The target is the organic solvent tolerance-like N-terminal domain-containing protein from Nitrospirota.

Target sequence: MTLFADKMLVYYSEEKGSSNIKRIDAEGNVKLIKGDRVVTSKFATYFAEPEERIIFTGEPKATEGENVVIGTKMIYFMKDDRSIVENSKVLLIERKGEKQQP

Starting nanobody binder, numbered sequentially along the chain: QVQLQESGGGLVQPGGSLRLSCAASGFTNYINFMSWVRQAPGEGREWVSRINNDGKSADYADSVKGRFTIARDNVKNTLYLLMDSLKSDDTAVYYCARLVVDPDKGVMSLYWGQGTQVTVSS

A model of the two together, with the target as the first chain:
Amino acid sequence: MTLFADKMLVYYSEEKGSSNIKRIDAEGNVKLIKGDRVVTSKFATYFAEPEERIIFTGEPKATEGENVVIGTKMIYFMKDDRSIVENSKVLLIERKGEKQQP
Amino acid sequence: QVQLQESGGGLVQPGGSLRLSCAASGFTNYINFMSWVRQAPGEGREWVSRINNDGKSADYADSVKGRFTIARDNVKNTLYLLMDSLKSDDTAVYYCARLVVDPDKGVMSLYWGQGTQVTVSS
């Protein structure tokens, strides 16, 4: 899994001499690639805790195979490998020459 | 190029112990978490444990709490999983995973090792 962006700002935890990433703000041409799944957006935010997750905003769009999902906000939970899409719309992209066979 | 190599798997009887190791090599600017993940035959992957960058904070799946201990040696760039009181349900391929962030290049990546087999059977 790899996430690309034009700009990233990293926020660290400062408590008790620990230097851990708390949050990453990604902006501009955000693209997450995980196998066949691609998510694009204008913004993404990684949170380390309480539940390790990436939140996509700014016209988020997810594609996997022939399925396209758009929404206002997409949340990817990294421990569980599951996603939530707010105000979602599923768009099916059918390729000519491919047929479902019984 | 970041590379991860797991070792220490094997066949063990129920109630036994194993120590898994994951040697990391390649270029890294920094890592937020290192993790152990497992996959039993015919099943999806299951997160097992996670440790923060300096090794001071660890978290475990409920199924392994009190039996497994995660640790890291940042000098040797090695991740460990000490597994005690092993059960048949712990039979799986165990993978280490590493989150790598390069903010100057605008890249965040999750890397996986090749895995090491743990088999618990009487």

All structures and binding effects described here are computed rather than measured.

The first candidate makes two swaps in the binder's CDR3 loop, Pro103→Leu/Gly106→Tyr. The proline rests on target Val10, and the glycine forms a backbone-to-backbone hydrogen bond with target Ala5. Predicted binding is about unchanged, so the starting design stays. Both contacts survive and the tyrosine lies across target Asp6, Lys7 and Met8, but binder Ser109 loses its hydrogen bond to target Thr2 and binder Asn52 its packing against target Asn20. These changes may offset one another.

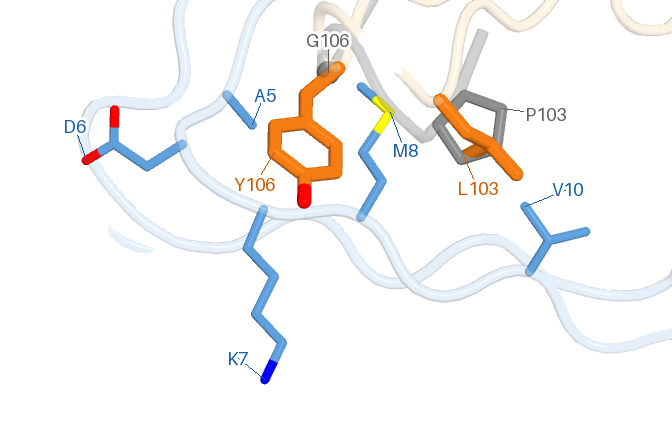
Pro103→Leu/Gly106→Tyr is shown with old side chains in gray, new ones in orange, and target Ala5, Asp6, Lys7, Met8 and Val10 in blue. Only one of the repeated predictions is pictured each time, with dashes for its possible hydrogen bonds; the text follows the consensus of the predictions, so the two can differ.

Leu99→Trp/Pro103→Phe puts aromatic rings where the binder touches target Tyr46 and Val10, respectively. This candidate ranks lower. The tryptophan adds contacts with target Met1, Met78 and Glu52, yet binder Val101 parts from target Ile24, and binder Met108 from target Ile54. The larger rings may be unseating the rest of CDR3.

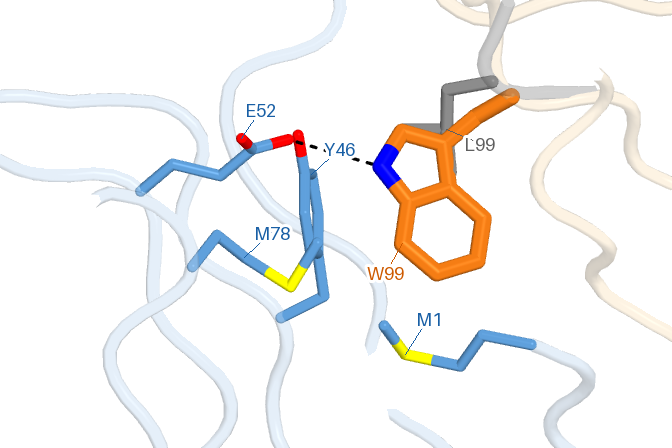
Leu99→Trp is shown among target Met1, Tyr46, Glu52 and Met78.

Tyr30→Phe/Gly106→Leu changes a CDR1 tyrosine that grazes target Tyr12, along with the glycine paired to target Ala5. The result is a predicted loss. Phe30 finds no lasting partner. Leu106 keeps the backbone bond and reaches target Asp6, Lys7 and Met8, while binder Pro103 leaves target Val10. Either swap could be responsible.

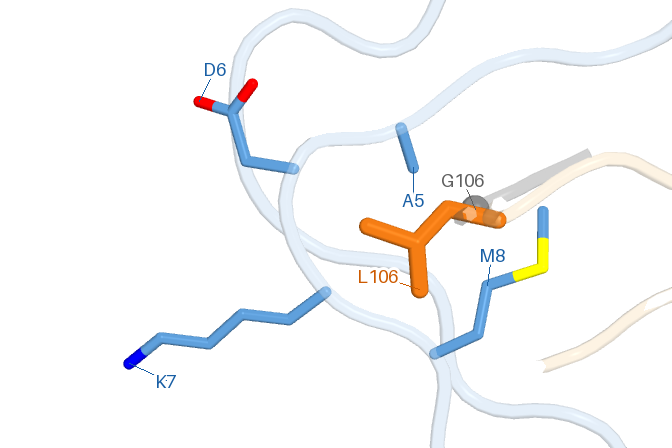
Gly106→Leu appears beside target Ala5, Asp6, Lys7 and Met8.

Tyr30→Lys/Gly106→Trp alters the same binder positions, next to target Tyr12 and Ala5. This candidate is expected to be a far weaker binder. It cannot be placed reliably on the target, so there are no contacts to explain the drop.

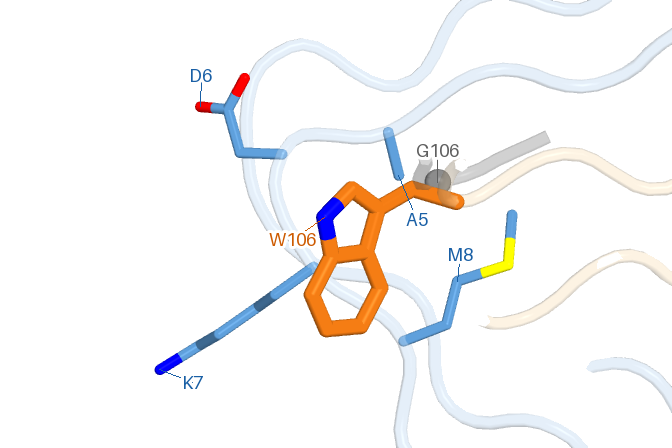
Gly106→Trp is drawn with target Ala5, Asp6, Lys7 and Met8.

Val101→Ile/Met108→Ile changes two hydrophobic CDR3 residues. The valine touches target Ile21 and Ile24, and the methionine lies against target Leu3, Tyr46 and Ile54. The predicted effect is negative. Ile101 retains only target Ile24, while Ile108 stays on target Leu3 but trades Tyr46 and Ile54 for Met8 and Ile24. Shape probably matters here, since a short, branched isoleucine lacks the reach of a flexible methionine, though neither swap is tested alone.

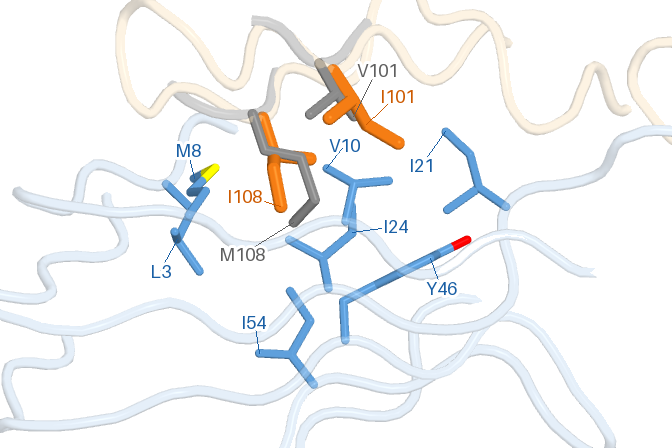
Val101→Ile/Met108→Ile is shown with target Leu3, Met8, Ile21, Ile24, Tyr46 and Ile54.

Asn32→Asp/Asn52→Ser replaces two amides. Asn32 in CDR1 hydrogen-bonds to target Tyr46 and the backbone of target Ile21, and Asn52 in CDR2 bonds to target Asn20. The pair is predicted to weaken binding. Asp32 holds no steady contact, and Ser52 only skims target Ser18 and Asn20. Aspartate cannot donate a hydrogen bond as an amide does, and serine may be too short for its site.

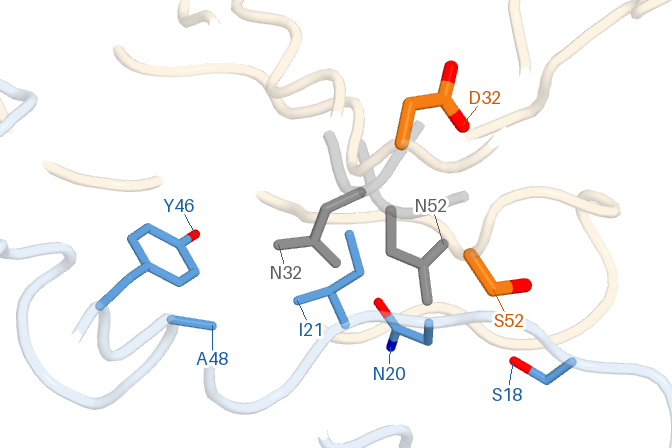
Asn32→Asp/Asn52→Ser appears with target Ser18, Asn20, Ile21, Tyr46 and Ala48.

Asp54→Ala removes a CDR2 carboxylate that hydrogen-bonds to target Ser18. The candidate ranks about level with the starting design and is not kept. The alanine only brushes target Ser18 and Asn20, and the salt bridge from binder Asp59 to target Lys79 also disappears. Neither lost interaction seems to contribute much, perhaps because water can satisfy these polar groups about as well.

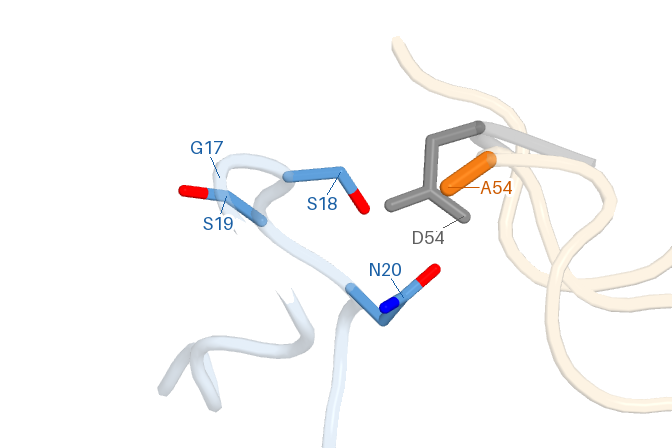
Asp54→Ala is shown beside target Gly17, Ser18, Ser19 and Asn20.

Gly106→Trp now comes alone, at the position paired with target Ala5. It gives a predicted loss. The tryptophan keeps that bond, adds one to the backbone of target Asp6 and covers target Lys7 and Met8, but binder Pro103 comes off target Val10. That contact also vanishes in the Leu106 candidate and survives in the neutral Tyr106 candidate, suggesting that bulk here is costly when it displaces the nearby loop.

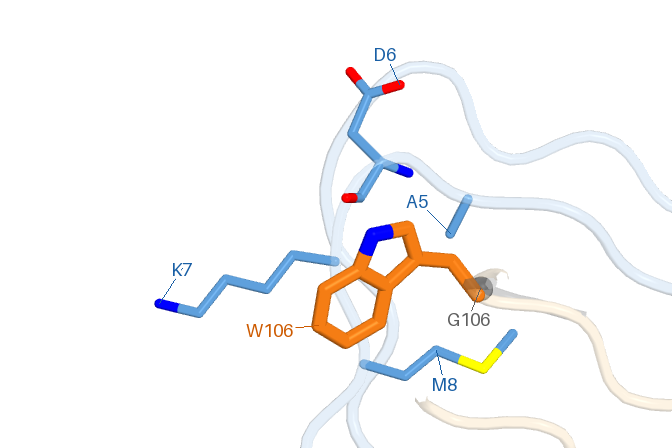
Gly106→Trp is pictured against target Ala5, Asp6, Lys7 and Met8.

Asn52→Ser/Ser109→Pro changes the binder's hydrogen-bond partners for target Asn20 and Thr2. The predicted loss is large, and no dependable bound arrangement emerges. Ser109 sits between binder residues whose backbones pair with the target's first strand, and proline, with its constrained backbone, could distort that pairing. Its share cannot be separated from that of Ser52.

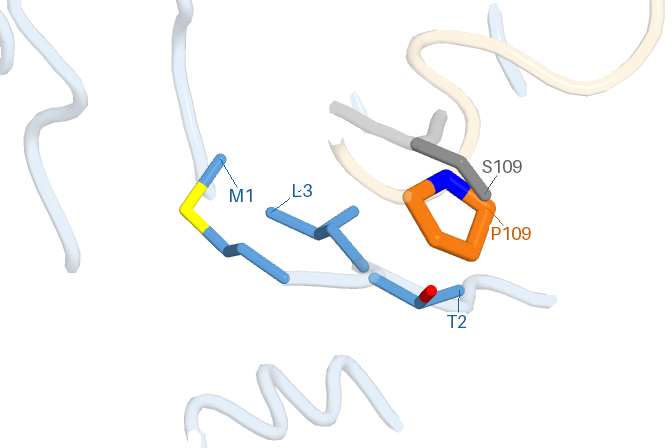
Ser109→Pro is laid onto the earlier design's pose beside target Met1, Thr2 and Leu3.

Asn32→Ser/Ser57→Lys shortens the residue bonded to target Ile21 and Tyr46 and replaces a CDR2 serine with no regular partner. This candidate ranks higher and becomes the best design so far. Lys57 forms a salt bridge with target Glu49, and binder Asn53 gains a hydrogen bond to the backbone of target Ser19, while Ser32 makes no steady contact in this model. The new charge pair is a plausible reason, although the two swaps are not separated.

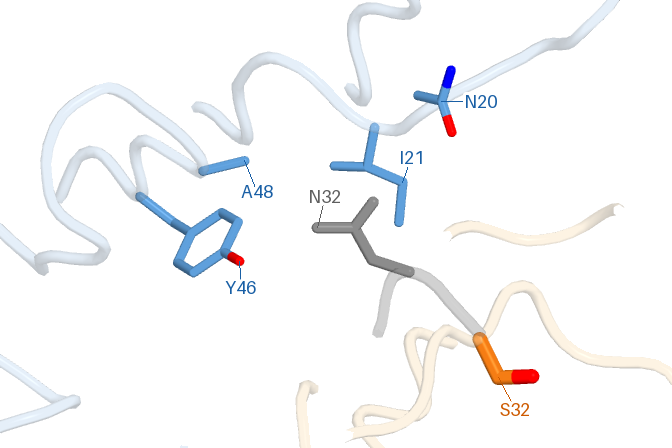
Asn32→Ser is shown with target Asn20, Ile21, Tyr46 and Ala48.

Asp59→Tyr/Leu110→Val is built on that new design. Here Asp59 has no stable partner, while Leu110 both touches target Met1 and pairs with its backbone. The candidate is expected to be a weaker binder. Tyr59 scarcely reaches target Glu49, Val110 keeps both interactions with Met1, and binder Asn53 loses its bond to target Ser19. That bond may matter, but the contacts offer little further explanation.

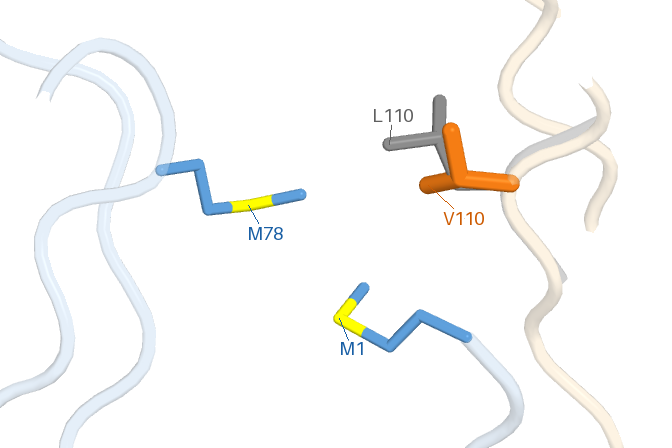
Leu110→Val is drawn with target Met1 and Met78.

Asn29→Gly/Tyr30→Arg changes two CDR1 residues that make no persistent target contact in the best design so far. The predicted effect is positive, and both swaps are carried forward. Arg30 hydrogen-bonds to target Tyr12, and binder Leu99 now also touches target Met78. Arginine's long reach and polar tip may suit the tyrosine, while glycine may let the loop adjust.

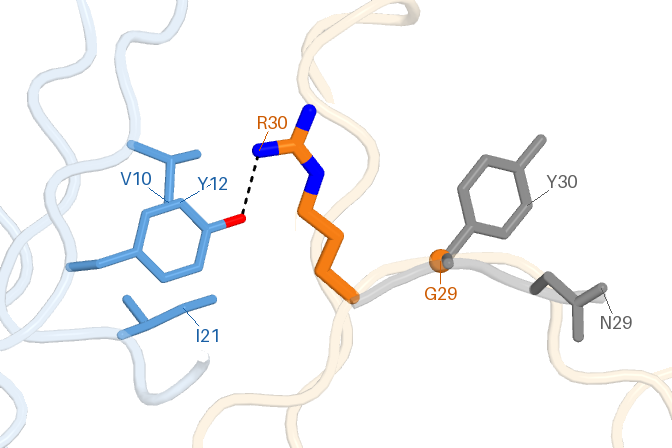
Asn29→Gly/Tyr30→Arg appears with target Val10, Tyr12 and Ile21.

Ser32→His/Ser109→Phe enlarges two serines. In the best design so far, Ser32 nestles against target Ile21 and hydrogen-bonds to target Tyr46, while Ser109 bonds to target Thr2. The candidate ranks far lower. His32 still touches Tyr46 but bonds to the Ile21 backbone instead, and Phe109 meets Thr2 without a hydrogen bond. Binder Leu99 and Met108 lose target Met78 and Ile54, respectively, so the added bulk may disturb the hydrophobic packing.

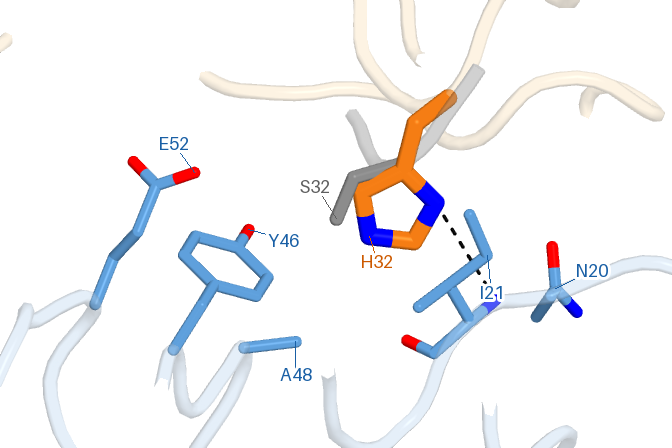
Ser32→His is shown among target Asn20, Ile21, Tyr46, Ala48 and Glu52.

Ser109→Leu, on its own, removes the hydroxyl that bonds to target Thr2. It is predicted to weaken binding. The leucine leans on Thr2 and no other contact changes, which suggests that nonpolar contact is a poor substitute for this hydrogen bond. That reading also fits the candidates carrying proline or phenylalanine here.

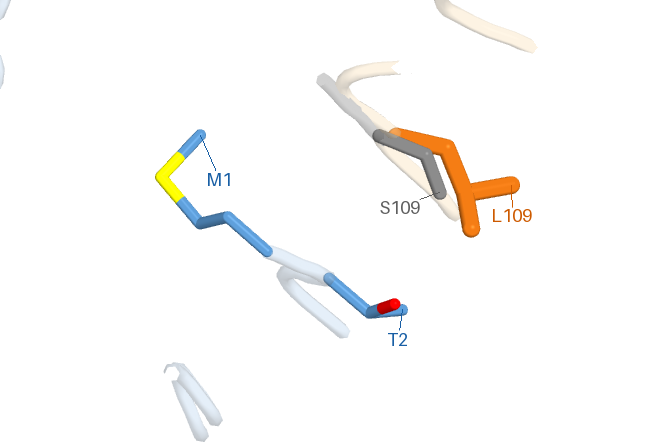
Ser109→Leu is drawn next to target Met1 and Thr2.

Arg30→Val/Asp54→Leu replaces the arginine bonded to target Tyr12 and the aspartate, which now bonds to target Asn20. A predicted loss follows. Val30 touches target Tyr12 and Ile21, and Leu54 touches target Ser18 and Asn20, but the hydrogen bonds are gone. Since alanine is tolerated at binder position 54 in the starting design, the cost may lie in leucine's bulk or in losing the arginine.

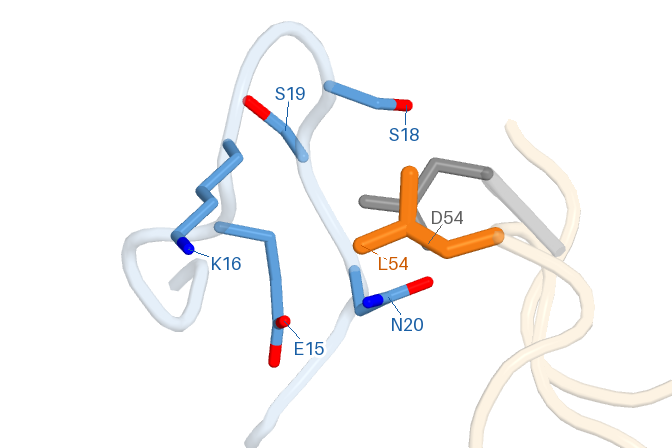
Asp54→Leu appears with target Glu15, Lys16, Ser18, Ser19 and Asn20.

Asp54→Leu/Pro103→Lys again replaces that partner of target Asn20, this time with a change to the proline on target Val10. The predicted effect is strongly negative. Leu54 touches only target Ser18, Lys103 stays against Val10, and binder Leu99 loses target Met78. A charge beside a hydrophobic part of the target may add to any cost of the leucine.

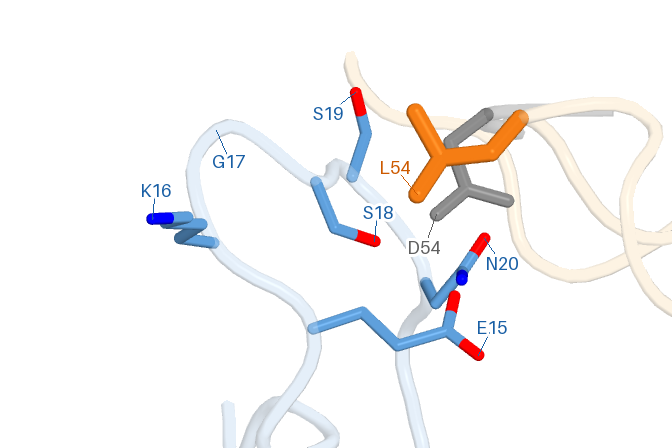
Asp54→Leu is shown along the target segment from Glu15 to Asn20.

Ile31→Thr changes a CDR1 residue that only grazes target Ile21. It brings a predicted gain, making this the best design so far. The threonine's own contact is just as faint, but binder Val101 now reaches target Val10, and binder Arg50 no longer sits near the like charge of target Lys79. The benefit is probably indirect, perhaps because a smaller, polar side chain lets the loops settle differently.

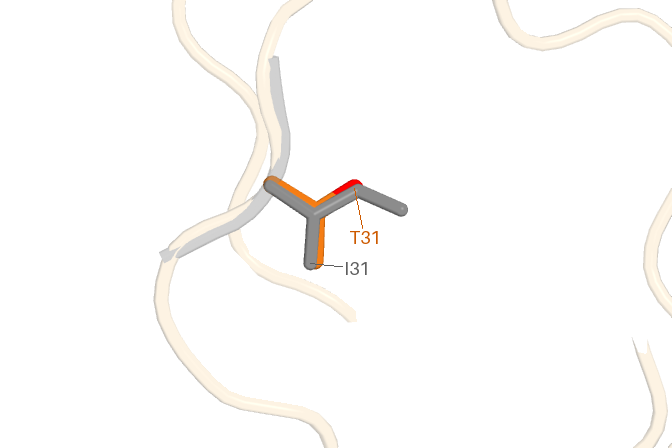
Ile31→Thr is shown with no target residue close enough to draw.

Leu99→Thr/Val107→Glu makes two CDR3 positions polar. The leucine lies against target Tyr46 and Met78, and the valine against target Phe4. This candidate ranks lower. Thr99 keeps Tyr46 and hydrogen-bonds to target Glu52 but gives up Met78, Glu107 stays on Phe4, and binder Pro103 loses target Met8. The new bond apparently does not make up for placing polar groups on a largely nonpolar surface.

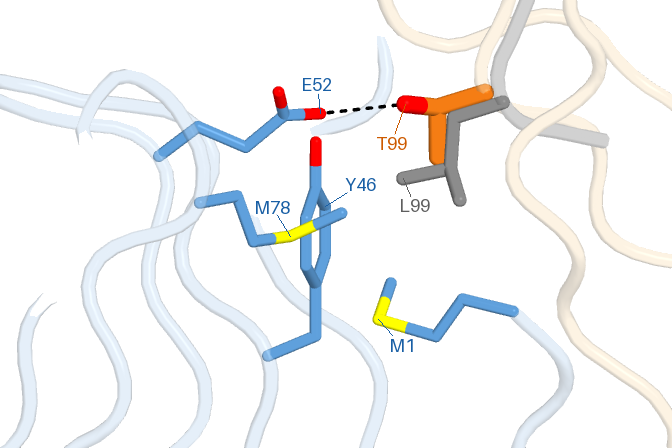
Leu99→Thr is drawn among target Met1, Tyr46, Glu52 and Met78.

Arg50→Val removes a CDR2 side chain that forms a salt bridge with target Glu52 and hydrogen-bonds to the backbone of target Ala48. The candidate is expected to be a much weaker binder, and its position on the target is uncertain. As a single swap, it points to the arginine as an anchor, probably because both length and positive charge are needed beside this acidic loop.

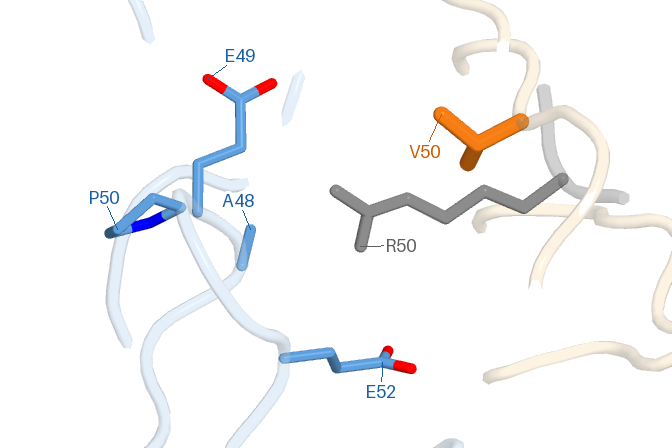
Arg50→Val is shown with target Ala48, Glu49, Pro50 and Glu52.

The best design overall carries Asn29→Gly/Tyr30→Arg/Ile31→Thr/Asn32→Ser/Ser57→Lys. It ranks far higher than the starting design, and its interface is predicted with confidence.

Final sequence: QVQLQESGGGLVQPGGSLRLSCAASGFTGRTSFMSWVRQAPGEGREWVSRINNDGKKADYADSVKGRFTIARDNVKNTLYLLMDSLKSDDTAVYYCARLVVDPDKGVMSLYWGQGTQVTVSS

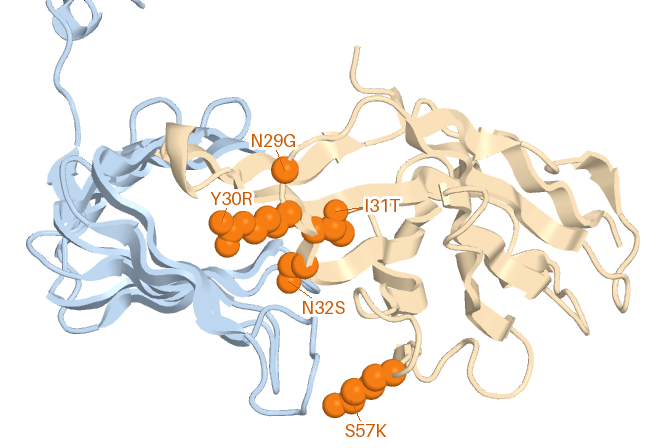
The whole final complex is shown with the target in pale blue, the binder in pale orange and side chains that differ from the start as orange spheres.

Against this target, the predictions favor a binder whose CDR3 runs alongside the first strand, with Gly106, Met108 and Leu110 pairing with the backbones of target Ala5, Leu3 and Met1. Around that pairing they favor moderately sized nonpolar side chains: Leu99 on target Tyr46 and Met78, Val101 and Pro103 around target Val10, Val107 on target Phe4, and Met108 reaching target Tyr46 and Ile54. Binder position 109 does best with a small hydroxyl for target Thr2, and nothing tried at 106 improves on glycine.

In the other loops, the predictions favor polar partners. Binder Arg50 and Lys57 offer positive charge to target Glu52 and Glu49, with the firmer evidence for Arg50, while binder Asn52, Asn53 and Asp54 meet the target loop at Ser19 and Asn20. The preferred CDR1 combines a long hydrogen-bonding residue at 30, for target Tyr12, with small residues at 29, 31 and 32.

The predictions argue against removing the binder's Arg50 or the hydroxyl of Ser109, and against tryptophan at 106. Paired swaps suggest, less firmly, avoiding bulk at binder positions 32 and 99 and charge at 103 and 107. Added contacts often fail to improve predicted binding here, so each swap is best judged together with what it displaces.